An exposed β-strand poses a particular chemical problem: its backbone amides and carbonyls can already hydrogen-bond to water, so a binder must replace those bonds while also accommodating the charged and nonpolar side chains nearby. Here such a site lay on a peptidase C14 caspase domain-containing protein from Agaricomycetes incertae sedis, and the binder was a 78-residue miniprotein. All structures and binding outcomes described here were predicted, not measured.

Target sequence: MNIRGLEWGRGLEAFQHPQFMFSKCTGKKKALCIGINYTGQKNALHGCINDAKGVRKFLIDYYHYDPKRIVLLTDDARDPHDLPTKANILGAMRWLVRGARTHDALFLHYSGHGGQTRDRDGDEVDGYDEMIFPLDYNRAGTIIDDVIHDTVIKPLPPGCRLTAVFDVRSRLTMLINN

Starting binder: MPDRSRIERVIYDRDTGEIRINVLPPAPNGDRGAVLVSPGLAVIISPDQIIVRRLDPDGRVVQEVVLPPNENHTVRFR

In the starting model, the binder's first strand paired with the target backbone from Cys160 to Val168, and its third strand lay against target Phe58, Thr163 and Val165. Each variant was built from the best design so far and compared with it.

The first variant combined D3W and R14F, both in binder loops. Asp3 had made a backbone hydrogen bond with target Gly159. Arg14 had formed salt bridges with target Asp51 and Asp167, shared a backbone hydrogen bond with Val168, and rested against Arg169 despite their like charges. The variant ranked worse and had no reliable pose. Phenylalanine cannot form salt bridges, a plausible cost, although the bulky tryptophan may also have contributed.

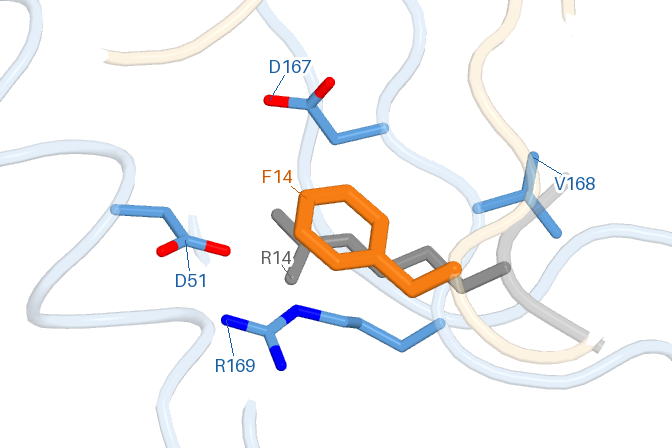
R14F is shown with the old side chain in gray, the new one in orange, and target Asp51, Asp167, Val168 and Arg169 in blue. Dashes in these pictures mark polar contacts in a single prediction; the discussion ignores those that don't recur across predictions.

D3L and R14L put leucine at the same binder positions, one beside target Gly159 and the other beside the two aspartates. The modelled interaction became weaker, and the binder's placement was uncertain. Leucine is smaller than the aromatic residues, so the result suggested that lost charge mattered, and not only ring size.

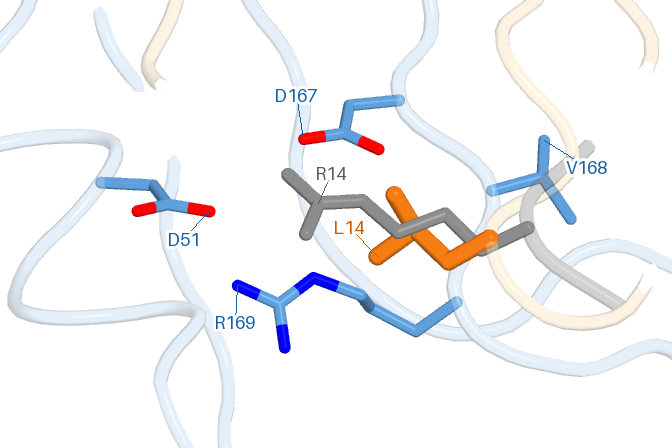
R14L is overlaid on the earlier pose, beside target Asp51, Asp167, Val168 and Arg169.

R4F and V35Y replaced binder Arg4, a loop residue whose backbone bonded to target Gly159, and Val35, which touched target Thr163 from the third strand. The modelled interface deteriorated, leaving no trustworthy contacts to inspect. Tyrosine may have been too large for the valine's space, but its effect could not be separated from that of R4F.

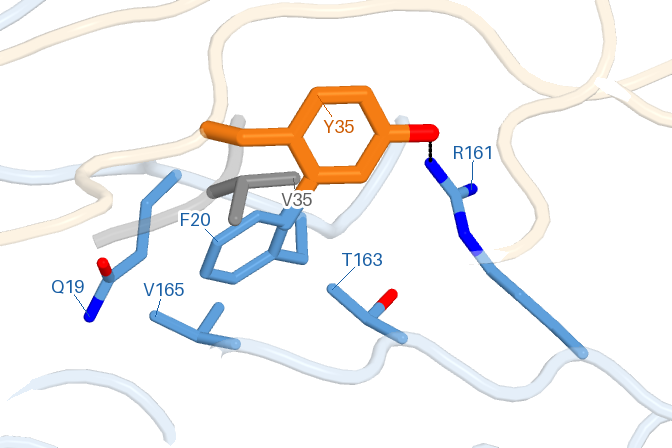
V35Y is shown among target Gln19, Phe20, Arg161, Thr163 and Val165.

Another variant paired E8R with V35H. Binder Glu8, in the first strand, had bonded to the backbone of target Leu162 and Ala164 and also to Thr163, the residue that Val35 touched. This variant ranked worse, with no dependable pose. Arginine at position 8 would bring positive charge near target Arg161, so repulsion was one possible cause, and the more polar histidine was another.

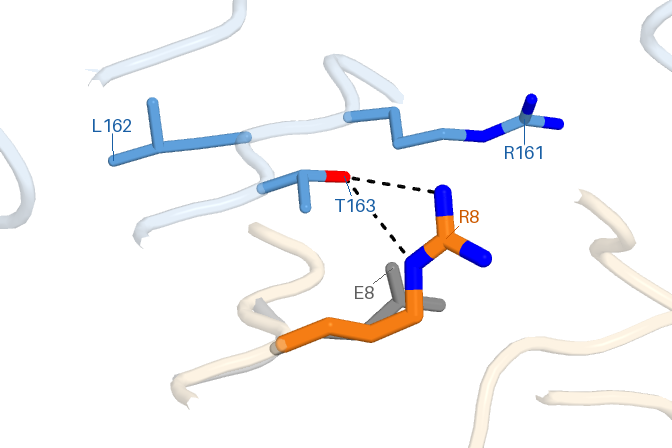
E8R is shown with target Arg161, Leu162 and Thr163.

S5P and A34I altered lightly engaged binder residues: Ser5, in a loop, grazed the target from Leu156 to Cys160, and Ala34, in the third strand, just reached target Tyr63. The modelled interaction weakened, and no clear arrangement emerged. Proline restricts the backbone and might have disturbed the approach to the first strand, but such faint contacts offered little explanation.

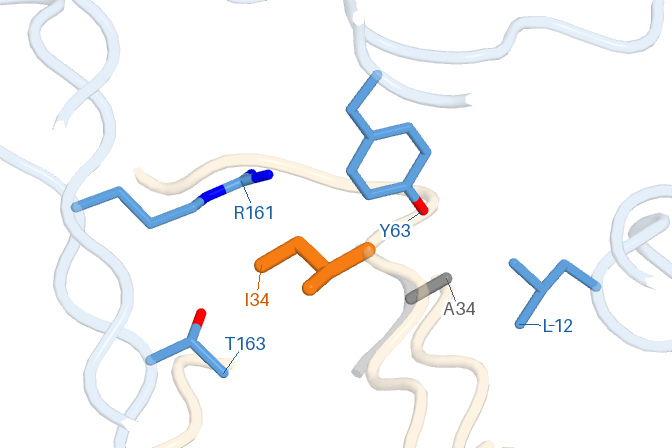
A34I is superimposed on the earlier pose, near target Leu12, Tyr63, Arg161 and Thr163.

R14E reversed the charge facing target Asp51 and Asp167, while V66I changed a residue of the binder's sixth strand that had no consistent target contact. The pair ranked worse, and the complex was poorly defined. A carboxylate beside two aspartates would be expected to repel them, perhaps outweighing any attraction to target Arg169.

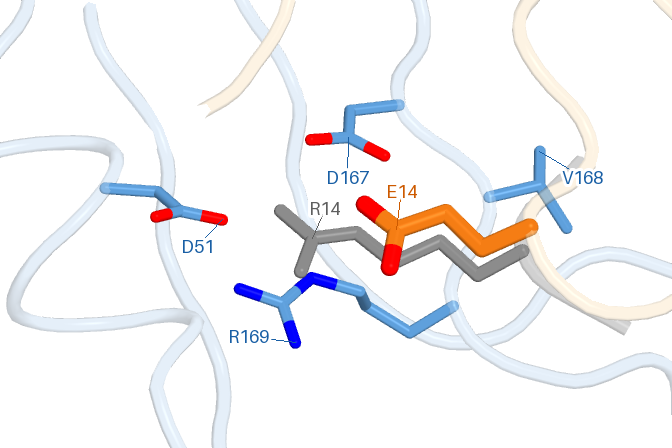
R14E is shown with target Asp51, Asp167, Val168 and Arg169.

R14Q and P39F changed two binder loop residues that both met target Asp51, Arg14 through a salt bridge and Pro39 through packing. The modelled interface deteriorated sharply, and no new contacts could be assigned. Glutamine is polar but uncharged, and phenylalanine is much larger than proline, so the variant may have lost both attraction and fit at this acidic patch.

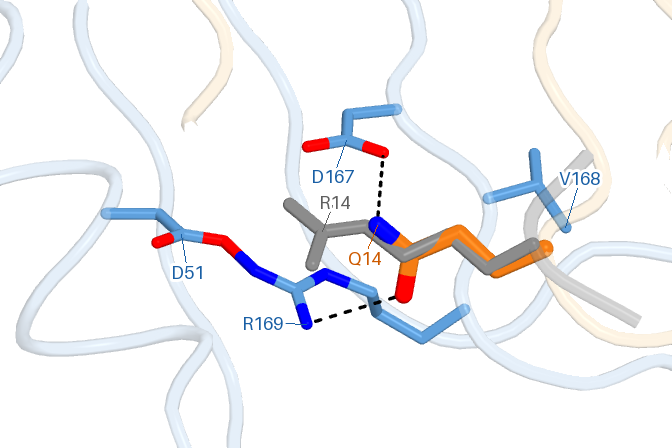
R14Q is shown beside target Asp51, Asp167, Val168 and Arg169.

I11S and R14V replaced binder Ile11, which lay against target Glu130 and Phe166 from the first strand, and the salt-bridging Arg14. The variant ranked far worse and lacked a credible pose. Serine offers little nonpolar surface and favors strands less than isoleucine, which probably compounded the loss of charge.

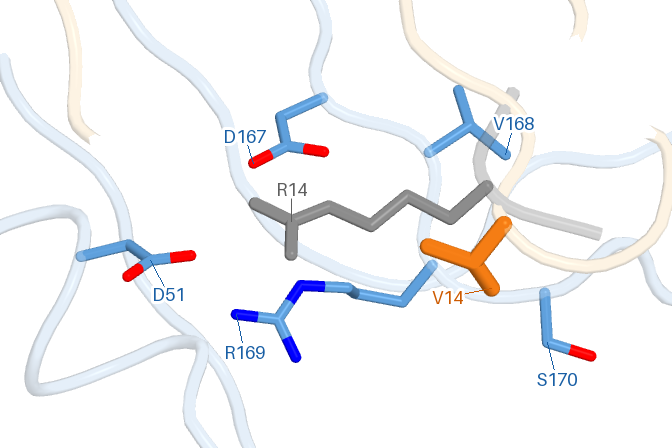
R14V is laid onto the earlier pose, with target Asp51 and Asp167 through Ser170.

E8D shortened the binder side chain that hydrogen-bonded to target Thr163, and E64Q neutralized a sixth-strand residue with no persistent target contact. The modelled interaction grew weaker, and the pose was unresolved. Aspartate keeps the charge of glutamate but has less reach and suits strands less well, either of which could have mattered.

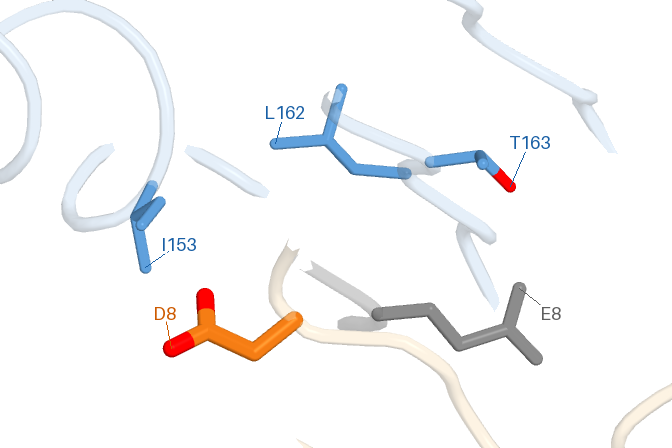
E8D is overlaid on the earlier pose, near target Ile153, Leu162 and Thr163.

V37T and P39I lay in the binder's third strand and the following loop. Val37 had touched target Val165 and bonded through its backbone to His109, while Pro39 rested on target Asp51. This variant ranked far worse and could not be placed reliably. Threonine resembles valine in shape, but burying its hydroxyl may have been costly, and removing proline may have loosened the loop.

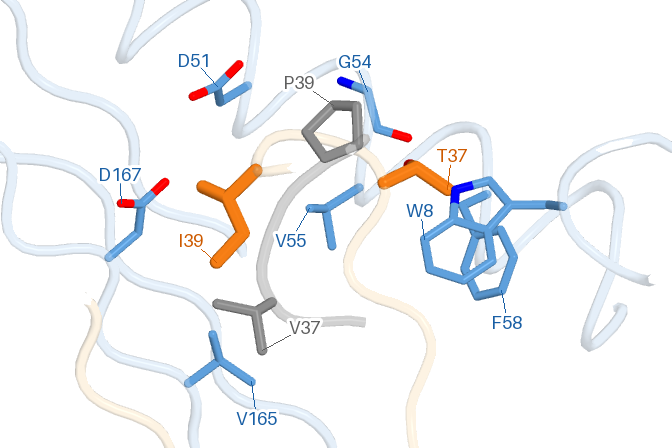
V37T and P39I are superimposed on the earlier pose, among target residues including Trp8, Asp51, Phe58 and Val165.

D31E and I44Y changed binder Asp31, a loop residue that skimmed target Ser23 and Arg161, and Ile44, a fourth-strand residue without a stable target contact. The modelled interface improved greatly, and this became the best design so far. Tyr44 hydrogen-bonded to the backbone of target Gln19 and packed against Phe20, whereas Glu31 only brushed target Arg161. The binder shifted, its Glu8 gaining a salt bridge with target Arg161, and its Pro2 and Ala34 meeting target Gly159 and Phe15, respectively. Tyrosine, offering a ring to an aromatic neighbor and a hydroxyl to the backbone, seemed the likelier cause, although neither mutation was tested alone.

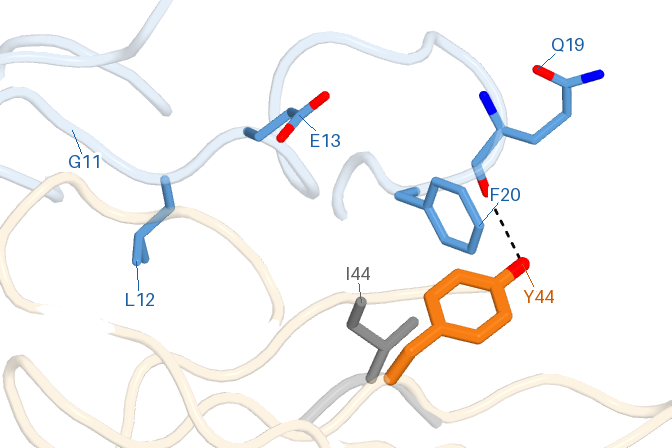
I44Y is shown with target Gly11, Leu12, Glu13, Gln19 and Phe20.

On that background came R32E and L36V. Binder Arg32, in a loop, had shared a backbone hydrogen bond with target Ser23, and Leu36, in the third strand, now lay against target Leu12, Phe15 and Phe58. The variant ranked better, and both mutations were carried forward. In a shifted pose, Glu32 touched target Lys24 and made a backbone hydrogen bond to Arg161, Val36 sat on target Thr163 and Val165, and binder Val37 took over the contact with Phe58. An acidic residue plausibly suited these basic neighbors better than arginine had. Some contacts were lost, including the salt bridge from binder Arg14 to target Asp51.

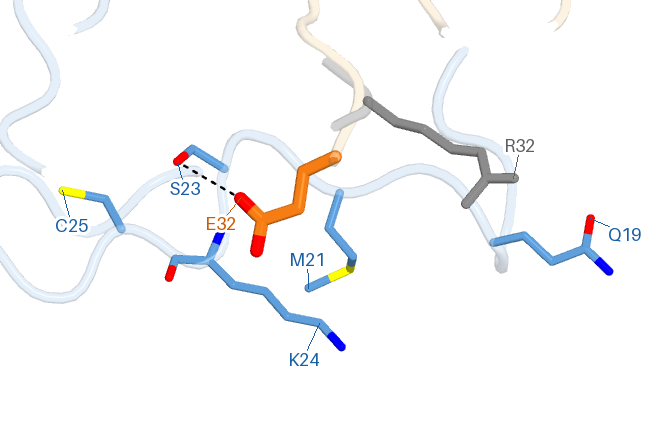
R32E is shown with target Gln19, Met21, Ser23, Lys24 and Cys25.

R6K and G59A followed. Binder Arg6, in the first strand, paired with the backbone of target Cys160 and Leu162 and lay against Arg161; binder Gly59, in a loop, grazed target Glu7 and Gly11. The modelled interaction became much weaker. Lys6 kept the backbone bonds and packing, and Ala59 still grazed Gly11. Elsewhere, binder Glu8 and Arg14 lost packing against target Arg161 and Asp167, respectively, but other contacts appeared. These exchanges did not explain so large a decline.

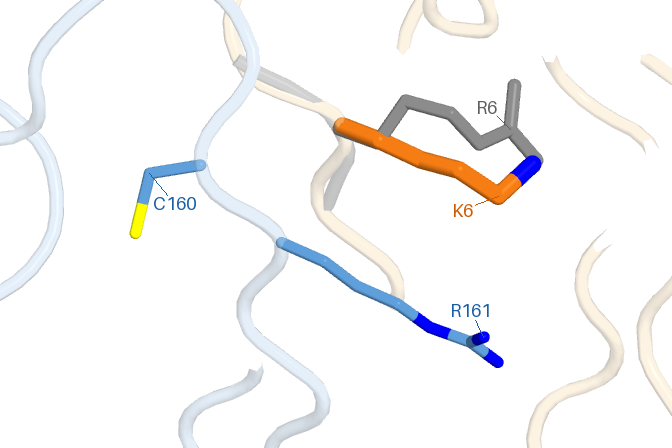
R6K is shown beside target Cys160 and Arg161.

S5D and A42F replaced binder Ser5, now resting on target Leu156, and Ala42, which just reached target Leu12 from the fourth strand. The variant ranked worse. Phe42 packed against target Leu12, Phe15 and Phe58, but Asp5 only skimmed Leu156 and Pro157. As the pose moved, binder Arg6 lost its backbone bond with target Cys160, and Ile7 its contact with target Leu162. The new hydrophobic packing may have been outweighed by this loosening of the first strand, which either mutation could have caused.

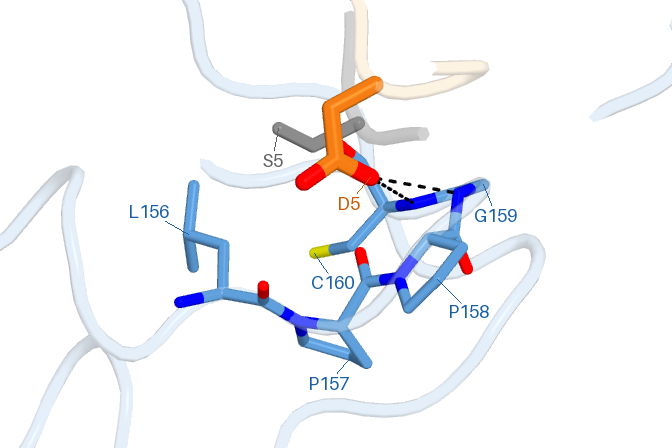
S5D is shown against the target segment from Leu156 to Cys160.

R6M and R14Y removed binder arginines that each lay against a target arginine, Arg161 and Arg169 respectively; Arg14 also retained its salt bridge with target Asp167. The modelled interface deteriorated markedly. Met6 and Tyr14 preserved the backbone bonds, and Tyr14 packed along target Asp167 to Arg169, but the salt bridge vanished and the pose shifted. Any relief of like-charge repulsion apparently failed to compensate.

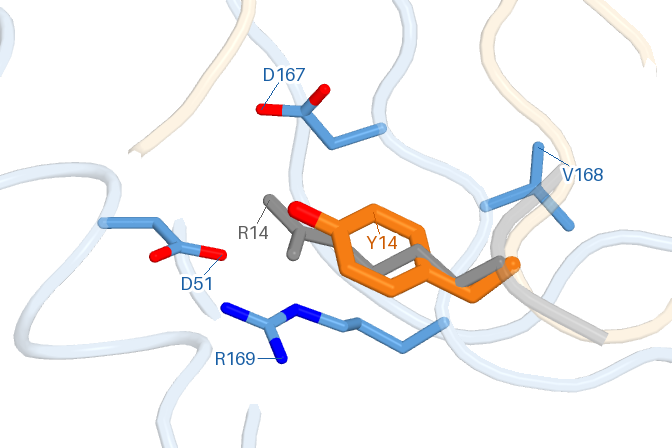
R14Y is shown with target Asp51, Asp167, Val168 and Arg169.

R6Q and E8F changed first-strand binder residues that both lay against target Arg161. Glu8 also formed a salt bridge with it and a hydrogen bond to target Thr163. The variant ranked worse. Gln6 and Phe8 maintained the strand pairing and the packing, but the glutamate's polar interactions were gone. Their loss was a reasonable explanation, although R6Q may have shared the responsibility.

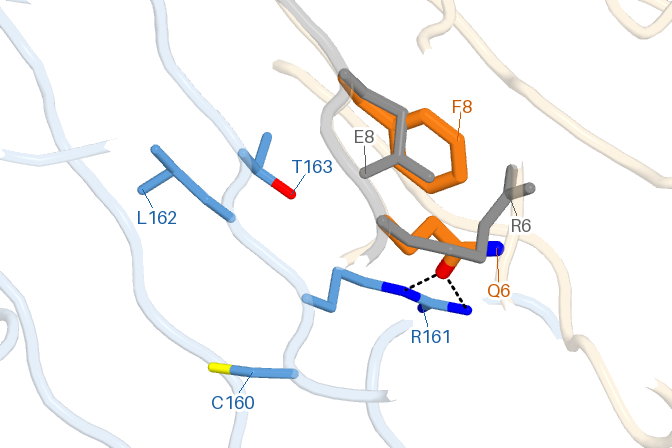
E8F and R6Q are shown with target Cys160, Arg161, Leu162 and Thr163.

I7V trimmed a first-strand binder residue that touched target Ile153 and Leu162, while A34V enlarged a third-strand residue in faint contact with target Phe20, Phe22 and Arg161. The modelled interaction grew stronger, and both mutations were kept. Val7 held the same partners, and Val34 packed against Arg161, although binder Glu8 lost its packing there and its hydrogen bond to target Thr163. Valine may have filled a gap at position 34. Isoleucine there had accompanied a decline, but with S5P and on the starting design, so no size limit was established.

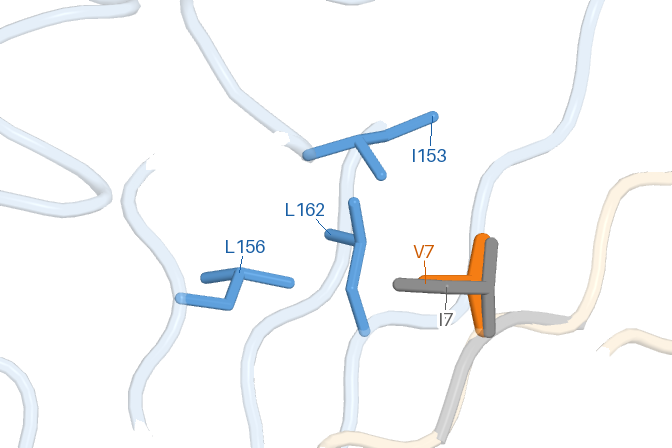
I7V is shown with target Ile153, Leu156 and Leu162.

This variant was the best overall. It carried I7V, D31E, R32E, A34V, L36V and I44Y, ranked far better than the start, and had a confidently predicted interface.

Final binder: MPDRSRVERVIYDRDTGEIRINVLPPAPNGEEGVVVVSPGLAVYISPDQIIVRRLDPDGRVVQEVVLPPNENHTVRFR

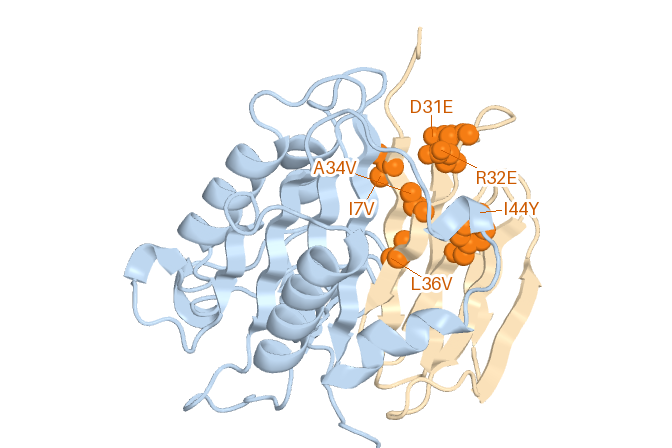
The final complex is shown with the target in pale blue, the binder in pale orange, and side chains that differ from the start as orange spheres.

For this target, the predictions favored a binder strand paired with the backbone from Cys160 to Val168, with β-branched nonpolar residues at binder positions 7 and 11 covering target Ile153, Leu162 and Phe166. Around target Arg161 and Lys24 they favored acidic partners: binder Glu8 and Glu31 both formed salt bridges with Arg161 in the final model, and Glu32 lay against Lys24. At the strand's other end, they favored binder Arg14 facing target Asp167. A second surface used compact valines at binder positions 34 to 37, Pro39 against target Trp8 and Asp51, and Tyr44 against target Phe15 and Phe20.

The predictions disfavored every variant that replaced binder Arg6, Glu8 or Arg14, even though both arginines sat near like charges. They also disfavored those with polar residues at 11 or 37, aromatic rings at 35 or 42, or substitutes for Ser5 or Pro39. Because mutations always came in pairs, each of these preferences remained an inference. Together they pointed toward preserving the strand pairing, complementing the target's charges, and adding packing only where it left that pairing intact.